A leucine at the end of a helix, surrounded by glutamates, marks the site addressed here on the ParB N-terminal domain-containing protein from Rhodospirillales. The binder is a nanobody (VHH). All structures and binding effects described here are computed predictions, and none is a measurement.

Target sequence: MKTIDIAIEEIYVPVKSKKNADDARVEAAAEGYIETGKIIPVRVRHDGKRYVLVNGVNRLAALKALGEETITAFLVRAVQH

Starting nanobody: QVQLVESGGGLVQTGDSLRLSCAASGRTFSDYNMGWFRQAPGKERELVAAIISTGLITYYADFAKGRFTISRDNAKNMLYLRMSSLKPEDTAVYYCAASDSSRFRIGPEYFDYWGQGTQVTVSS

Predicted complex (target, then binder):
């Protein structure tokens, strides 16, 4: 499975994903990225109009806070079940 | 351009606390990512702590975690380092540094502006 780089401003974060955000996890993701230059790719889907975040709200929030313009993602099919 | 002046260094004993201050003059302090670095005689300059321009993200070297706190006051154009549980190994010249990059990076090569330093000496 290949990754893609997506502009952070083009990713919609669903309300449910926002509720799962956690400041401590955001800080940990930011620290890991600062130390390694790497982050586990987030998961997004495309609904025909925009990218929608499926997984990785804390990693996305971390890179946004650090001033990154893009994030590495897996493009996945629609959420099942 | 920004000019940086450190203060608050001095001679203290093992276990003491000390607060360093860095006064920034010039333009747009709130646009800069800031850091504290230190250099002991015969050693390379090393990161102590860094803080993003907004104050939302901080980063600490391993030796500083749990003992040192970086903070900033953008209204007063001030950067601070609260140091507690000081050890002789913390003896160094401490430098305030600023970066105008939009990306938060912690290596000394990413900092464009430097103060002259303030000496901290920790006796046993």
């Amino acid at each position: 499975m290949k990754t893609i780089d997506i502009a952070i401003e083009e990713i919609y974060v669903p309300v449910k994903s926002k509720k799962n955000a956690d400041d401590a996890r955001v800080e940990a993701a930011a620290e890991g990225y600062i130390e390694t230059g790497k982050i586990i790719p987030v998961r997004v889907r495309h609904d025909g109009k925009r990218y929608v975040l499926v997984n990785g709200v804390n990693r996305l929030a971390a890179l946004k806070a650090l001033g990154e313009e893009t994030i590495t993602a897996f493009l996945v099919r629609a959420v099942q079940h | 351009q920004v000019q940086l002046v450190e203060s608050g260094g001095g001679l203290v004993q093992t276990g003491d606390s000390l607060r360093l201050s860095c006064a920034a003059s010039g333009r747009t302090f709130s646009d800069y990512n800031m850091g504290w670095f230190r250099q002991a005689p015969g050693k390379e300059r090393e990161l102590v702590a860094a803080i993003i321009s907004t104050g939302l993200i901080t980063y600490y070297a391993d030796f500083a975690k749990g003992r040192f706190t970086i903070s900033r006051d953008n209204a007063k154009n001030m950067l601070y380092l609260r140091m507690s549980s000081l050890k002789p190994e913390d003896t160094a010249v401490y430098y305030c540094a600023a970066s105008d990059s939009s990306r938060f990076r912690i290596g000394p090569e990413y900092f464009d502006y430097w103060g002259q330093g303030t000496q901290v000496t920790v006796s046993s």

Numbering is sequential along each chain and follows no antibody scheme. The site comprises helical residues from D23 to E35, the helical A65 and L66, and the loop G67–E69. In the starting model, the nanobody's I52, I57 and F104 gather around target L66, while Y59, F104 and I106 meet target I34. Nanobody Y59 hydrogen-bonds to E35, framework K65 pairs with E31, and R103 pairs with E68. Each mutant is built on and compared with the reference, the best design up to that point.

## Mutant 1: L56R and S101R

The predicted outcome of L56R with S101R is a gain in binding. In CDR2, L56 has no lasting contact with the target, whereas R56 forms a salt bridge with target D23. CDR3 position 101 stays unengaged. Nanobody I57 and R103 also gain contact with E27 and E68, respectively. The new charge pair is a plausible cause, although neither mutation is tested alone. Both enter the reference.

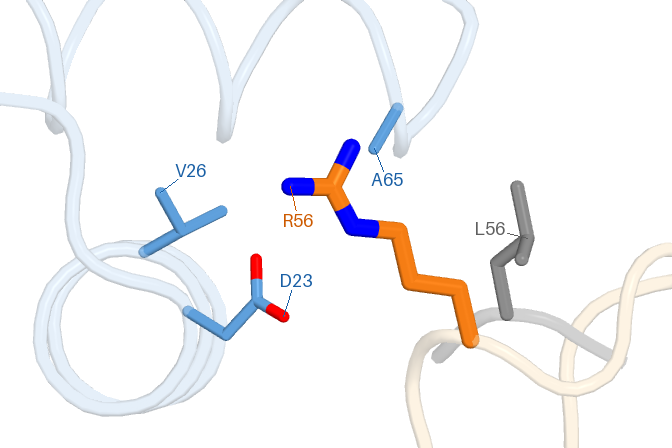
L56R near target D23, V26 and A65, with the old side chain gray, the new one orange and target residues blue. Throughout, dashed lines are the polar contacts of just the one model drawn; some don't hold up in repeat predictions, and the text doesn't count them.

## Mutant 2: R103S and R105N

The R103S/R105N mutant behaves in the model as a severely compromised binder. In the reference, these CDR3 arginines form salt bridges with target E68. S103 only grazes L66 and E68, N105 makes no persistent contact, and nanobody I57 loses E27. Short, neutral side chains probably leave the glutamate's charge uncompensated.

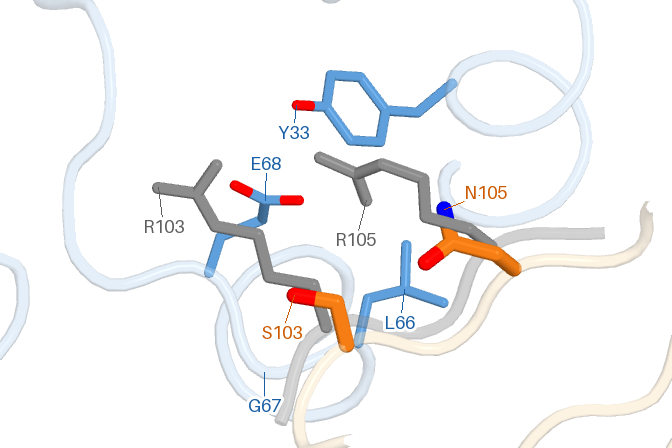
R103S and R105N near target Y33 and L66–E68.

## Mutant 3: R103H

For R103H, the predicted effect on binding is unfavorable. Histidine still rests against target E68, but the salt bridge disappears, as does the contact of nanobody I57 with E27. Histidine is shorter than arginine and mostly uncharged at neutral pH, suggesting that contact without charge is insufficient here.

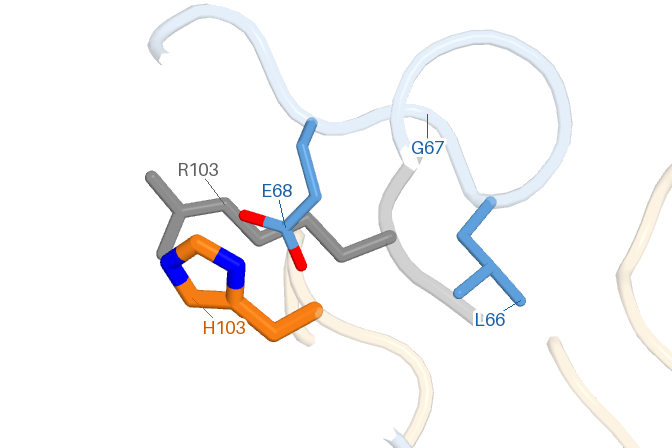
R103H beside target L66, G67 and E68.

## Mutant 4: I57W and F104Y

Against the reference, I57W with F104Y is predicted to be far weaker. In the reference, I57 lies against target E27, A30 and L66, while F104 touches I34 and L66 and shares a backbone hydrogen bond with L66. The mutant cannot be placed reliably. Added bulk or polarity may disturb this hydrophobic center, but no contacts are available to confirm it.

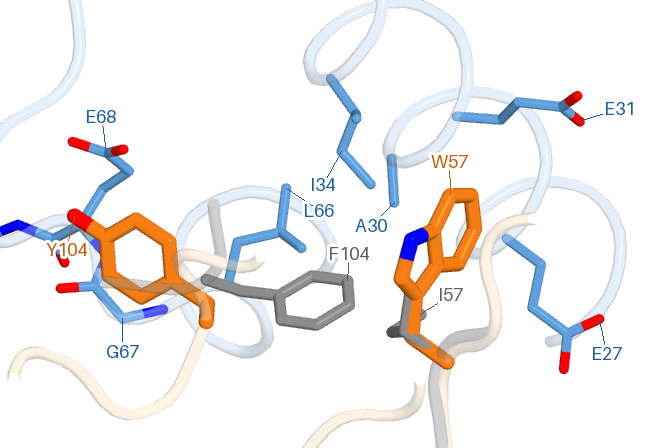
I57W and F104Y laid onto the reference pose, near target E27, A30, I34 and L66.

## Mutant 5: R103S

Carrying R103S alone, the modelled complex appears less stable than the reference. Serine gives up the salt bridge and only brushes target L66–E68, and nanobody I57 loses E27 and A30. The loss is smaller than in mutant 2, which implies that R105N adds to the damage there.

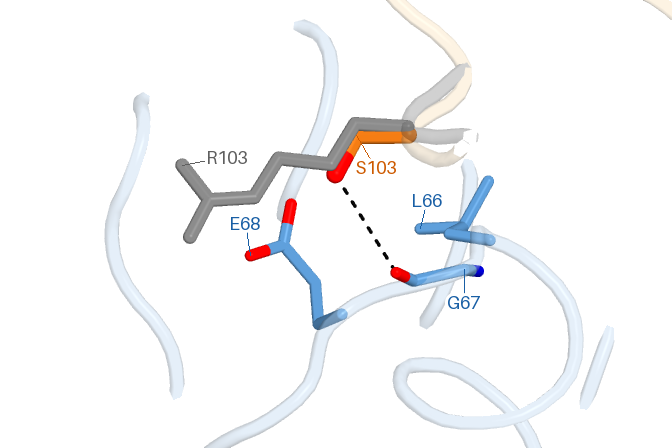
R103S beside target L66, G67 and E68.

## Mutant 6: R105L and I106T

R105L and I106T, placed together in the reference, seem highly unfavorable to predicted binding. The original CDR3 residues supply a salt bridge to target E68 and nonpolar contact with I34. The mutant yields no dependable pose. Each mutation plausibly mismatches its partner, with leucine facing an acid and threonine a hydrophobic side chain.

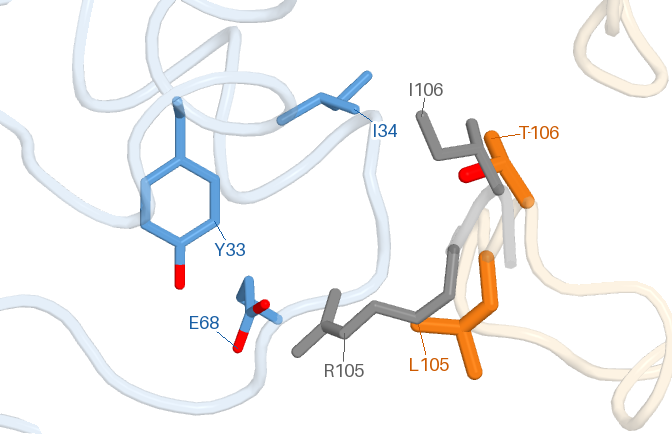
R105L and I106T near target Y33, I34 and E68.

## Mutant 7: S102K and P108A

The computed outcome of S102K with P108A is improved binding. In CDR3, S102 only skims target L66 and G67, whereas the longer, cationic K102 reaches E69 and forms a salt bridge. Position 108 has no stable contact before or after. The lysine offers the visible explanation, though an effect of P108A on the loop cannot be excluded. Both mutations are carried forward.

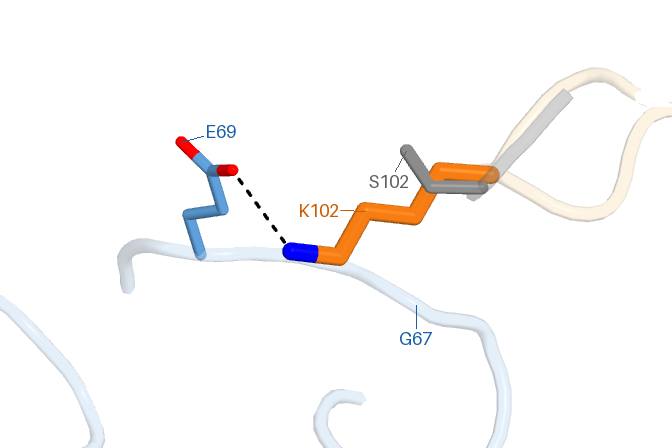
S102K beside target G67 and E69.

## Mutant 8: I52T

The I52T mutant behaves as an improved binder in the prediction. In CDR2, I52 presses against target L66, while the smaller threonine only lightly touches A65 and L66. Meanwhile, nanobody R56 gains contact with V26 and A65. Reduced bulk may let the loop settle closer to the target. T52 joins the reference.

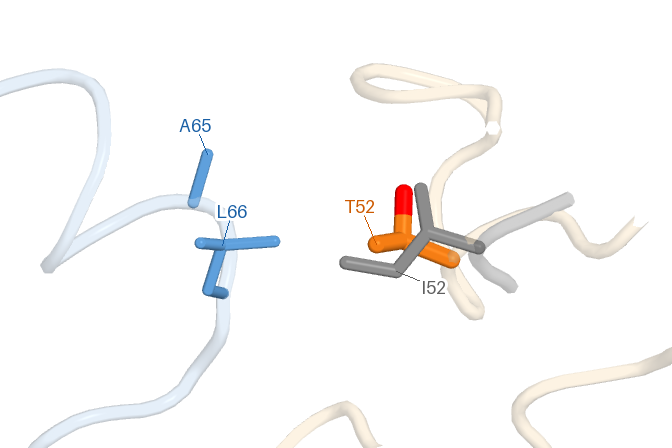
I52T beside target A65 and L66.

## Mutant 9: R103I and I106L

For R103I with I106L, the computed verdict is strongly unfavorable. I103 touches target E68 but cannot form a salt bridge, and L106 retains contact with I34. A new pairing of nanobody K65 with E35 does not compensate. The lost charge fits the earlier results at position 103, while any cost of the leucine's different branching remains unresolved.

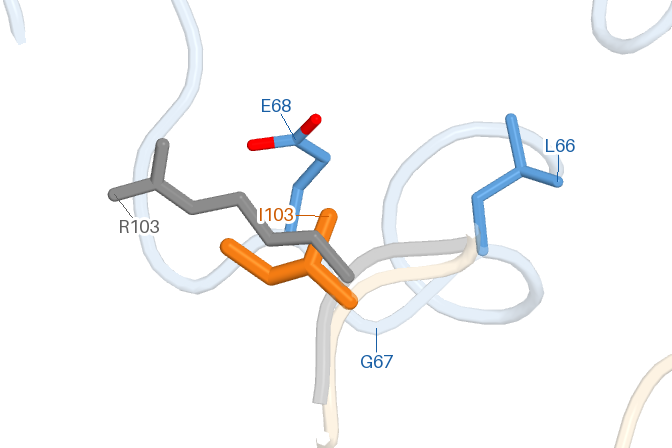
R103I beside target L66, G67 and E68.

## Mutant 10: R103Q and R105G

Relative to the reference, R103Q with R105G is predicted to be weaker. Glutamine stays against target E68 and glycine has no lasting contact, so the salt bridges to E68 are gone. A long polar side chain apparently does not make up for the missing charges.

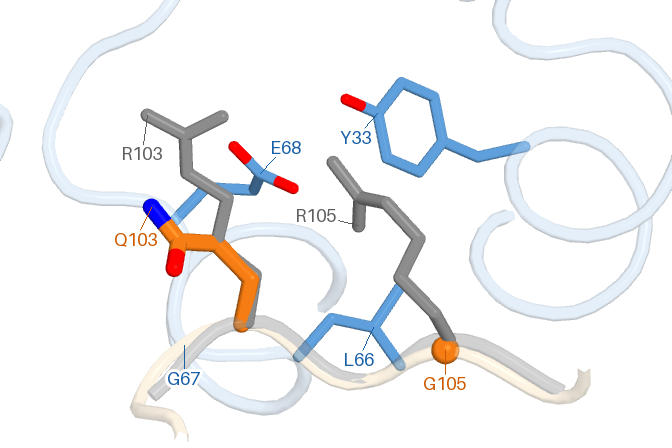
R103Q and R105G near target Y33 and L66–E68.

## Mutant 11: Y59L and R105Q

With Y59L and R105Q, the predicted complex appears much less stable. In CDR2, Y59 spans target E31, I34 and E35 and hydrogen-bonds to E35, whereas leucine reaches only I34. Q105 loses the E68 salt bridge, and nanobody R56 loses V26. Reduced helix coverage and lost charge may both contribute.

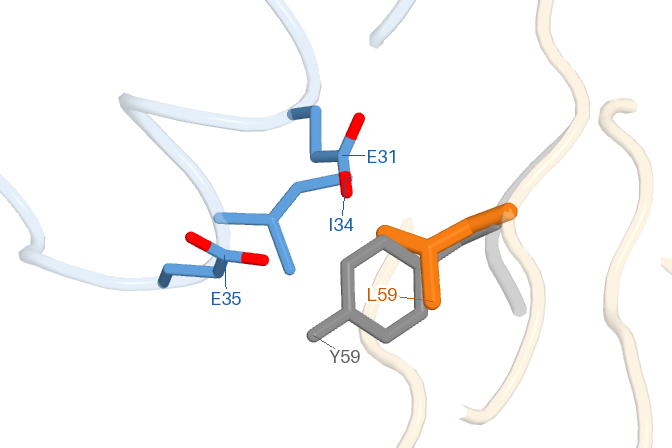
Y59L beside target E31, I34 and E35.

## Mutant 12: I57E and R103T

Introducing I57E and R103T seems very detrimental to modelled binding. The mutations replace an isoleucine touching target E27, A30, A65 and L66 and an arginine paired with E68. No trustworthy pose emerges. A carboxylate probably fits poorly on a nonpolar patch beside E27, and threonine lacks the charge suited to E68.

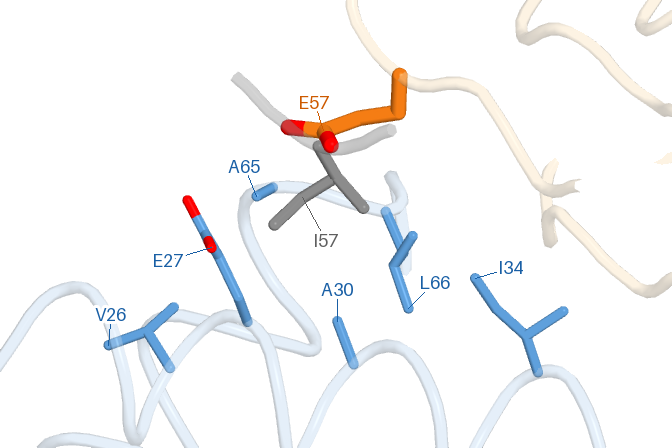
I57E near target V26, E27, A30, I34, A65 and L66.

## Mutant 13: T52Y and K102L

The expected outcome of T52Y with K102L is a large loss of binding. In the reference, T52 sits lightly by target A65 and L66, and K102 pairs with E69. The mutant's placement is uncertain. Tyrosine may crowd the helix end and leucine cannot form a salt bridge, but their effects are not separated.

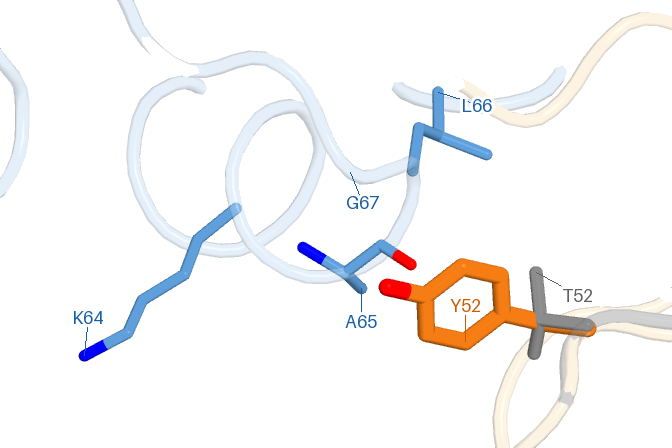
T52Y laid onto the reference pose, beside target K64–G67.

## Mutant 14: Y59F

The Y59F mutant is predicted to bind about as well as the reference. Phenylalanine keeps the contacts with target E31, I34 and E35 and loses only the hydrogen bond to E35. The ring therefore seems to matter more than the hydroxyl. The reference keeps Y59.

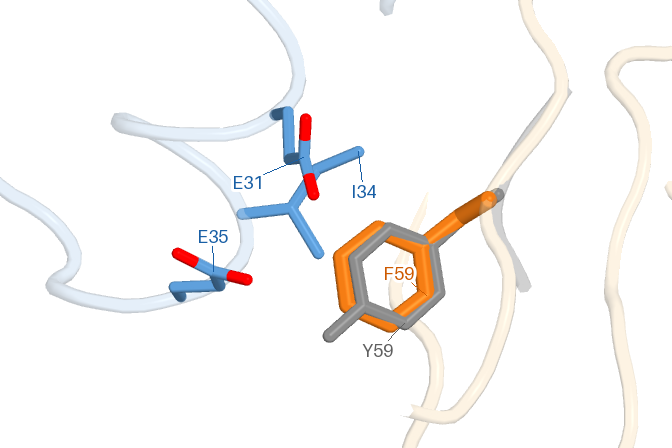
Y59F beside target E31, I34 and E35.

## Mutant 15: T52W and R103P

The prediction for T52W with R103P is strongly unfavorable. A small residue near target A65 and L66 becomes very large, and the arginine paired with E68 is removed. The model finds no convincing arrangement. Crowding, lost charge and a proline-imposed restraint next to the backbone hydrogen bond of nanobody F104 are all possible causes.

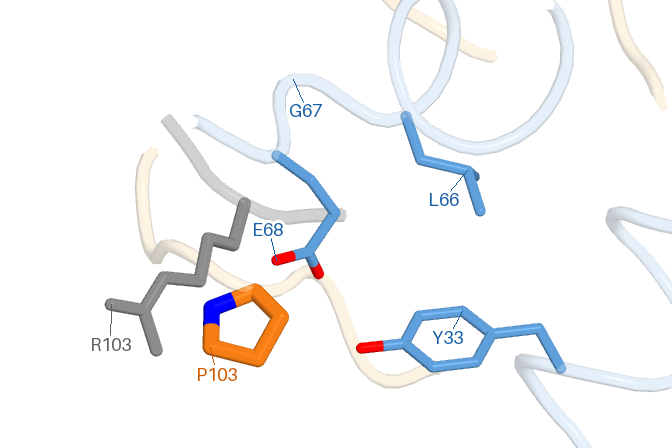
R103P near target Y33 and L66–E68.

## Mutant 16: K102R

K102R and the reference are roughly equivalent in predicted binding. Arginine preserves the salt bridge with target E69, lies against G67 and E69, and hydrogen-bonds to the G67 backbone. These additions bring no clear benefit, suggesting that the shared positive charge is what counts. K102 is retained.

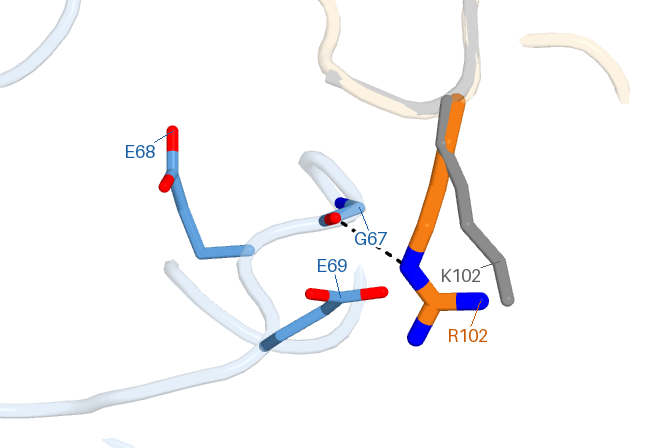
K102R beside target G67, E68 and E69.

## Mutant 17: Y59L and R105K

Carrying Y59L and R105K, the computed complex appears far less stable than the reference. L59 touches target E31 and I34 but loses E35, and nanobody F104 loses I34. Despite its charge, K105 does not maintain the E68 salt bridge. Arginine's reach and broad guanidinium group may matter, although the accompanying leucine prevents a firm assignment.

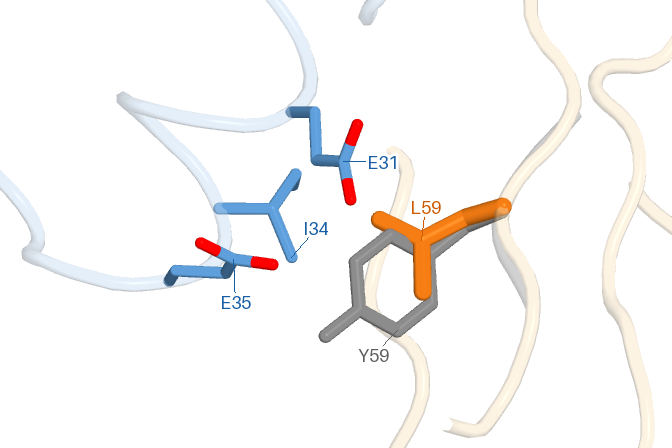
Y59L beside target E31, I34 and E35.

## Mutant 18: I57W and I106Y

In the reference background, I57W with I106Y seems highly unfavorable to predicted binding. W57 keeps the isoleucine's contacts, adds target I34 and hydrogen-bonds to E27. Y106 stays on I34 and bonds to its backbone, and nanobody K65 gains a salt bridge with E35. However, R56 loses D23, V26 and A65. The larger rings may shift the nanobody, costing more than their new contacts return.

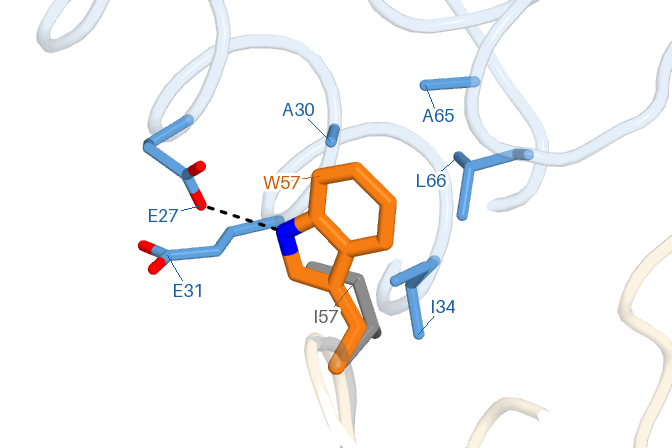
I57W with the reference laid onto the new pose, near target E27, A30, I34, A65 and L66.

## Mutant 19: R56N and K102M

The predicted outcome of R56N with K102M is a loss of binding. N56 gives up the salt bridge to target D23 and the contact with V26, and merely grazes E27 and A65. M102 lies along G67 and E69 without a salt bridge. The result is consistent with a benefit from charge at the edges of the site, without showing which position matters more.

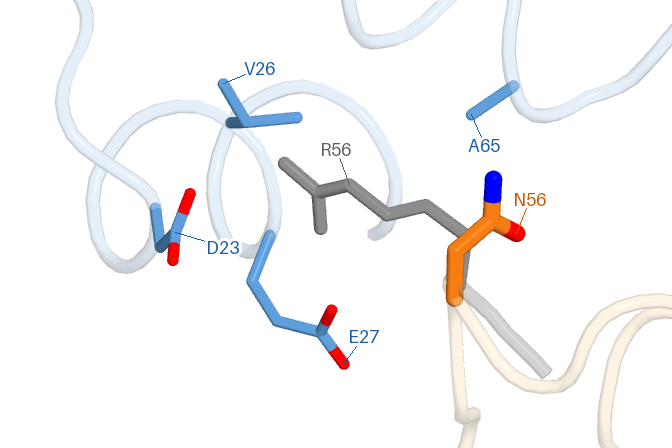
R56N near target D23, V26, E27 and A65.

## Final design and preferences of the site

The best design overall is mutant 8, which carries I52T, L56R, S101R, S102K and P108A. It is predicted to bind far better than the starting nanobody, and its interface is modelled with confidence.

Final nanobody: QVQLVESGGGLVQTGDSLRLSCAASGRTFSDYNMGWFRQAPGKERELVAAITSTGRITYYADFAKGRFTISRDNAKNMLYLRMSSLKPEDTAVYYCAASDRKRFRIGAEYFDYWGQGTQVTVSS

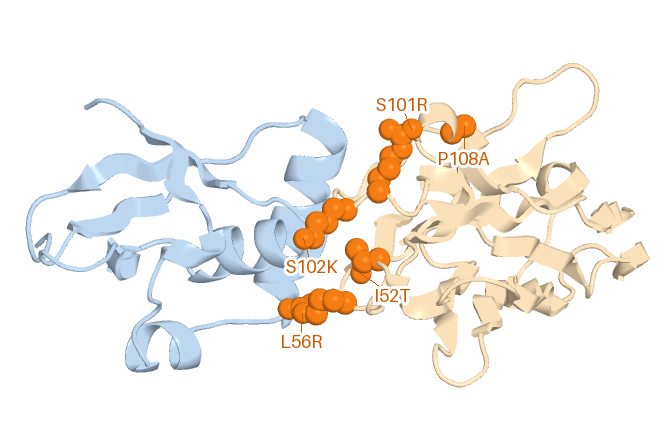
The final complex, with the target pale blue, the nanobody pale orange and side chains that differ from the start as orange spheres.

The predictions favor a closely fitted hydrophobic center bordered by long, positively charged side chains. At the center, nanobody I57, F104 and I106 cover target A30, I34, A65 and L66, with F104 also bonding to the L66 backbone. Every mutant altering these nanobody residues fares much worse, though each carries two mutations. Position 59 appears to need an aromatic ring across target E31, I34 and E35, with the hydroxyl optional. Position 52 does better with the small threonine than with isoleucine.

At the border, the favored pattern is nanobody R56 for target D23, lysine or arginine at 102 for E69, and R103 and R105 for E68. The evidence is most direct for R103, whose replacement alone weakens predicted binding. Framework K65 pairs with E31 but is never varied, and R101 and A108 have no established role.

The predictions argue against neutralizing the basic border, placing an acid at 57, or introducing large aromatic residues at 52, 57 or 106. They also give no reason to pursue extra contacts for their own sake, especially at the expense of existing salt bridges.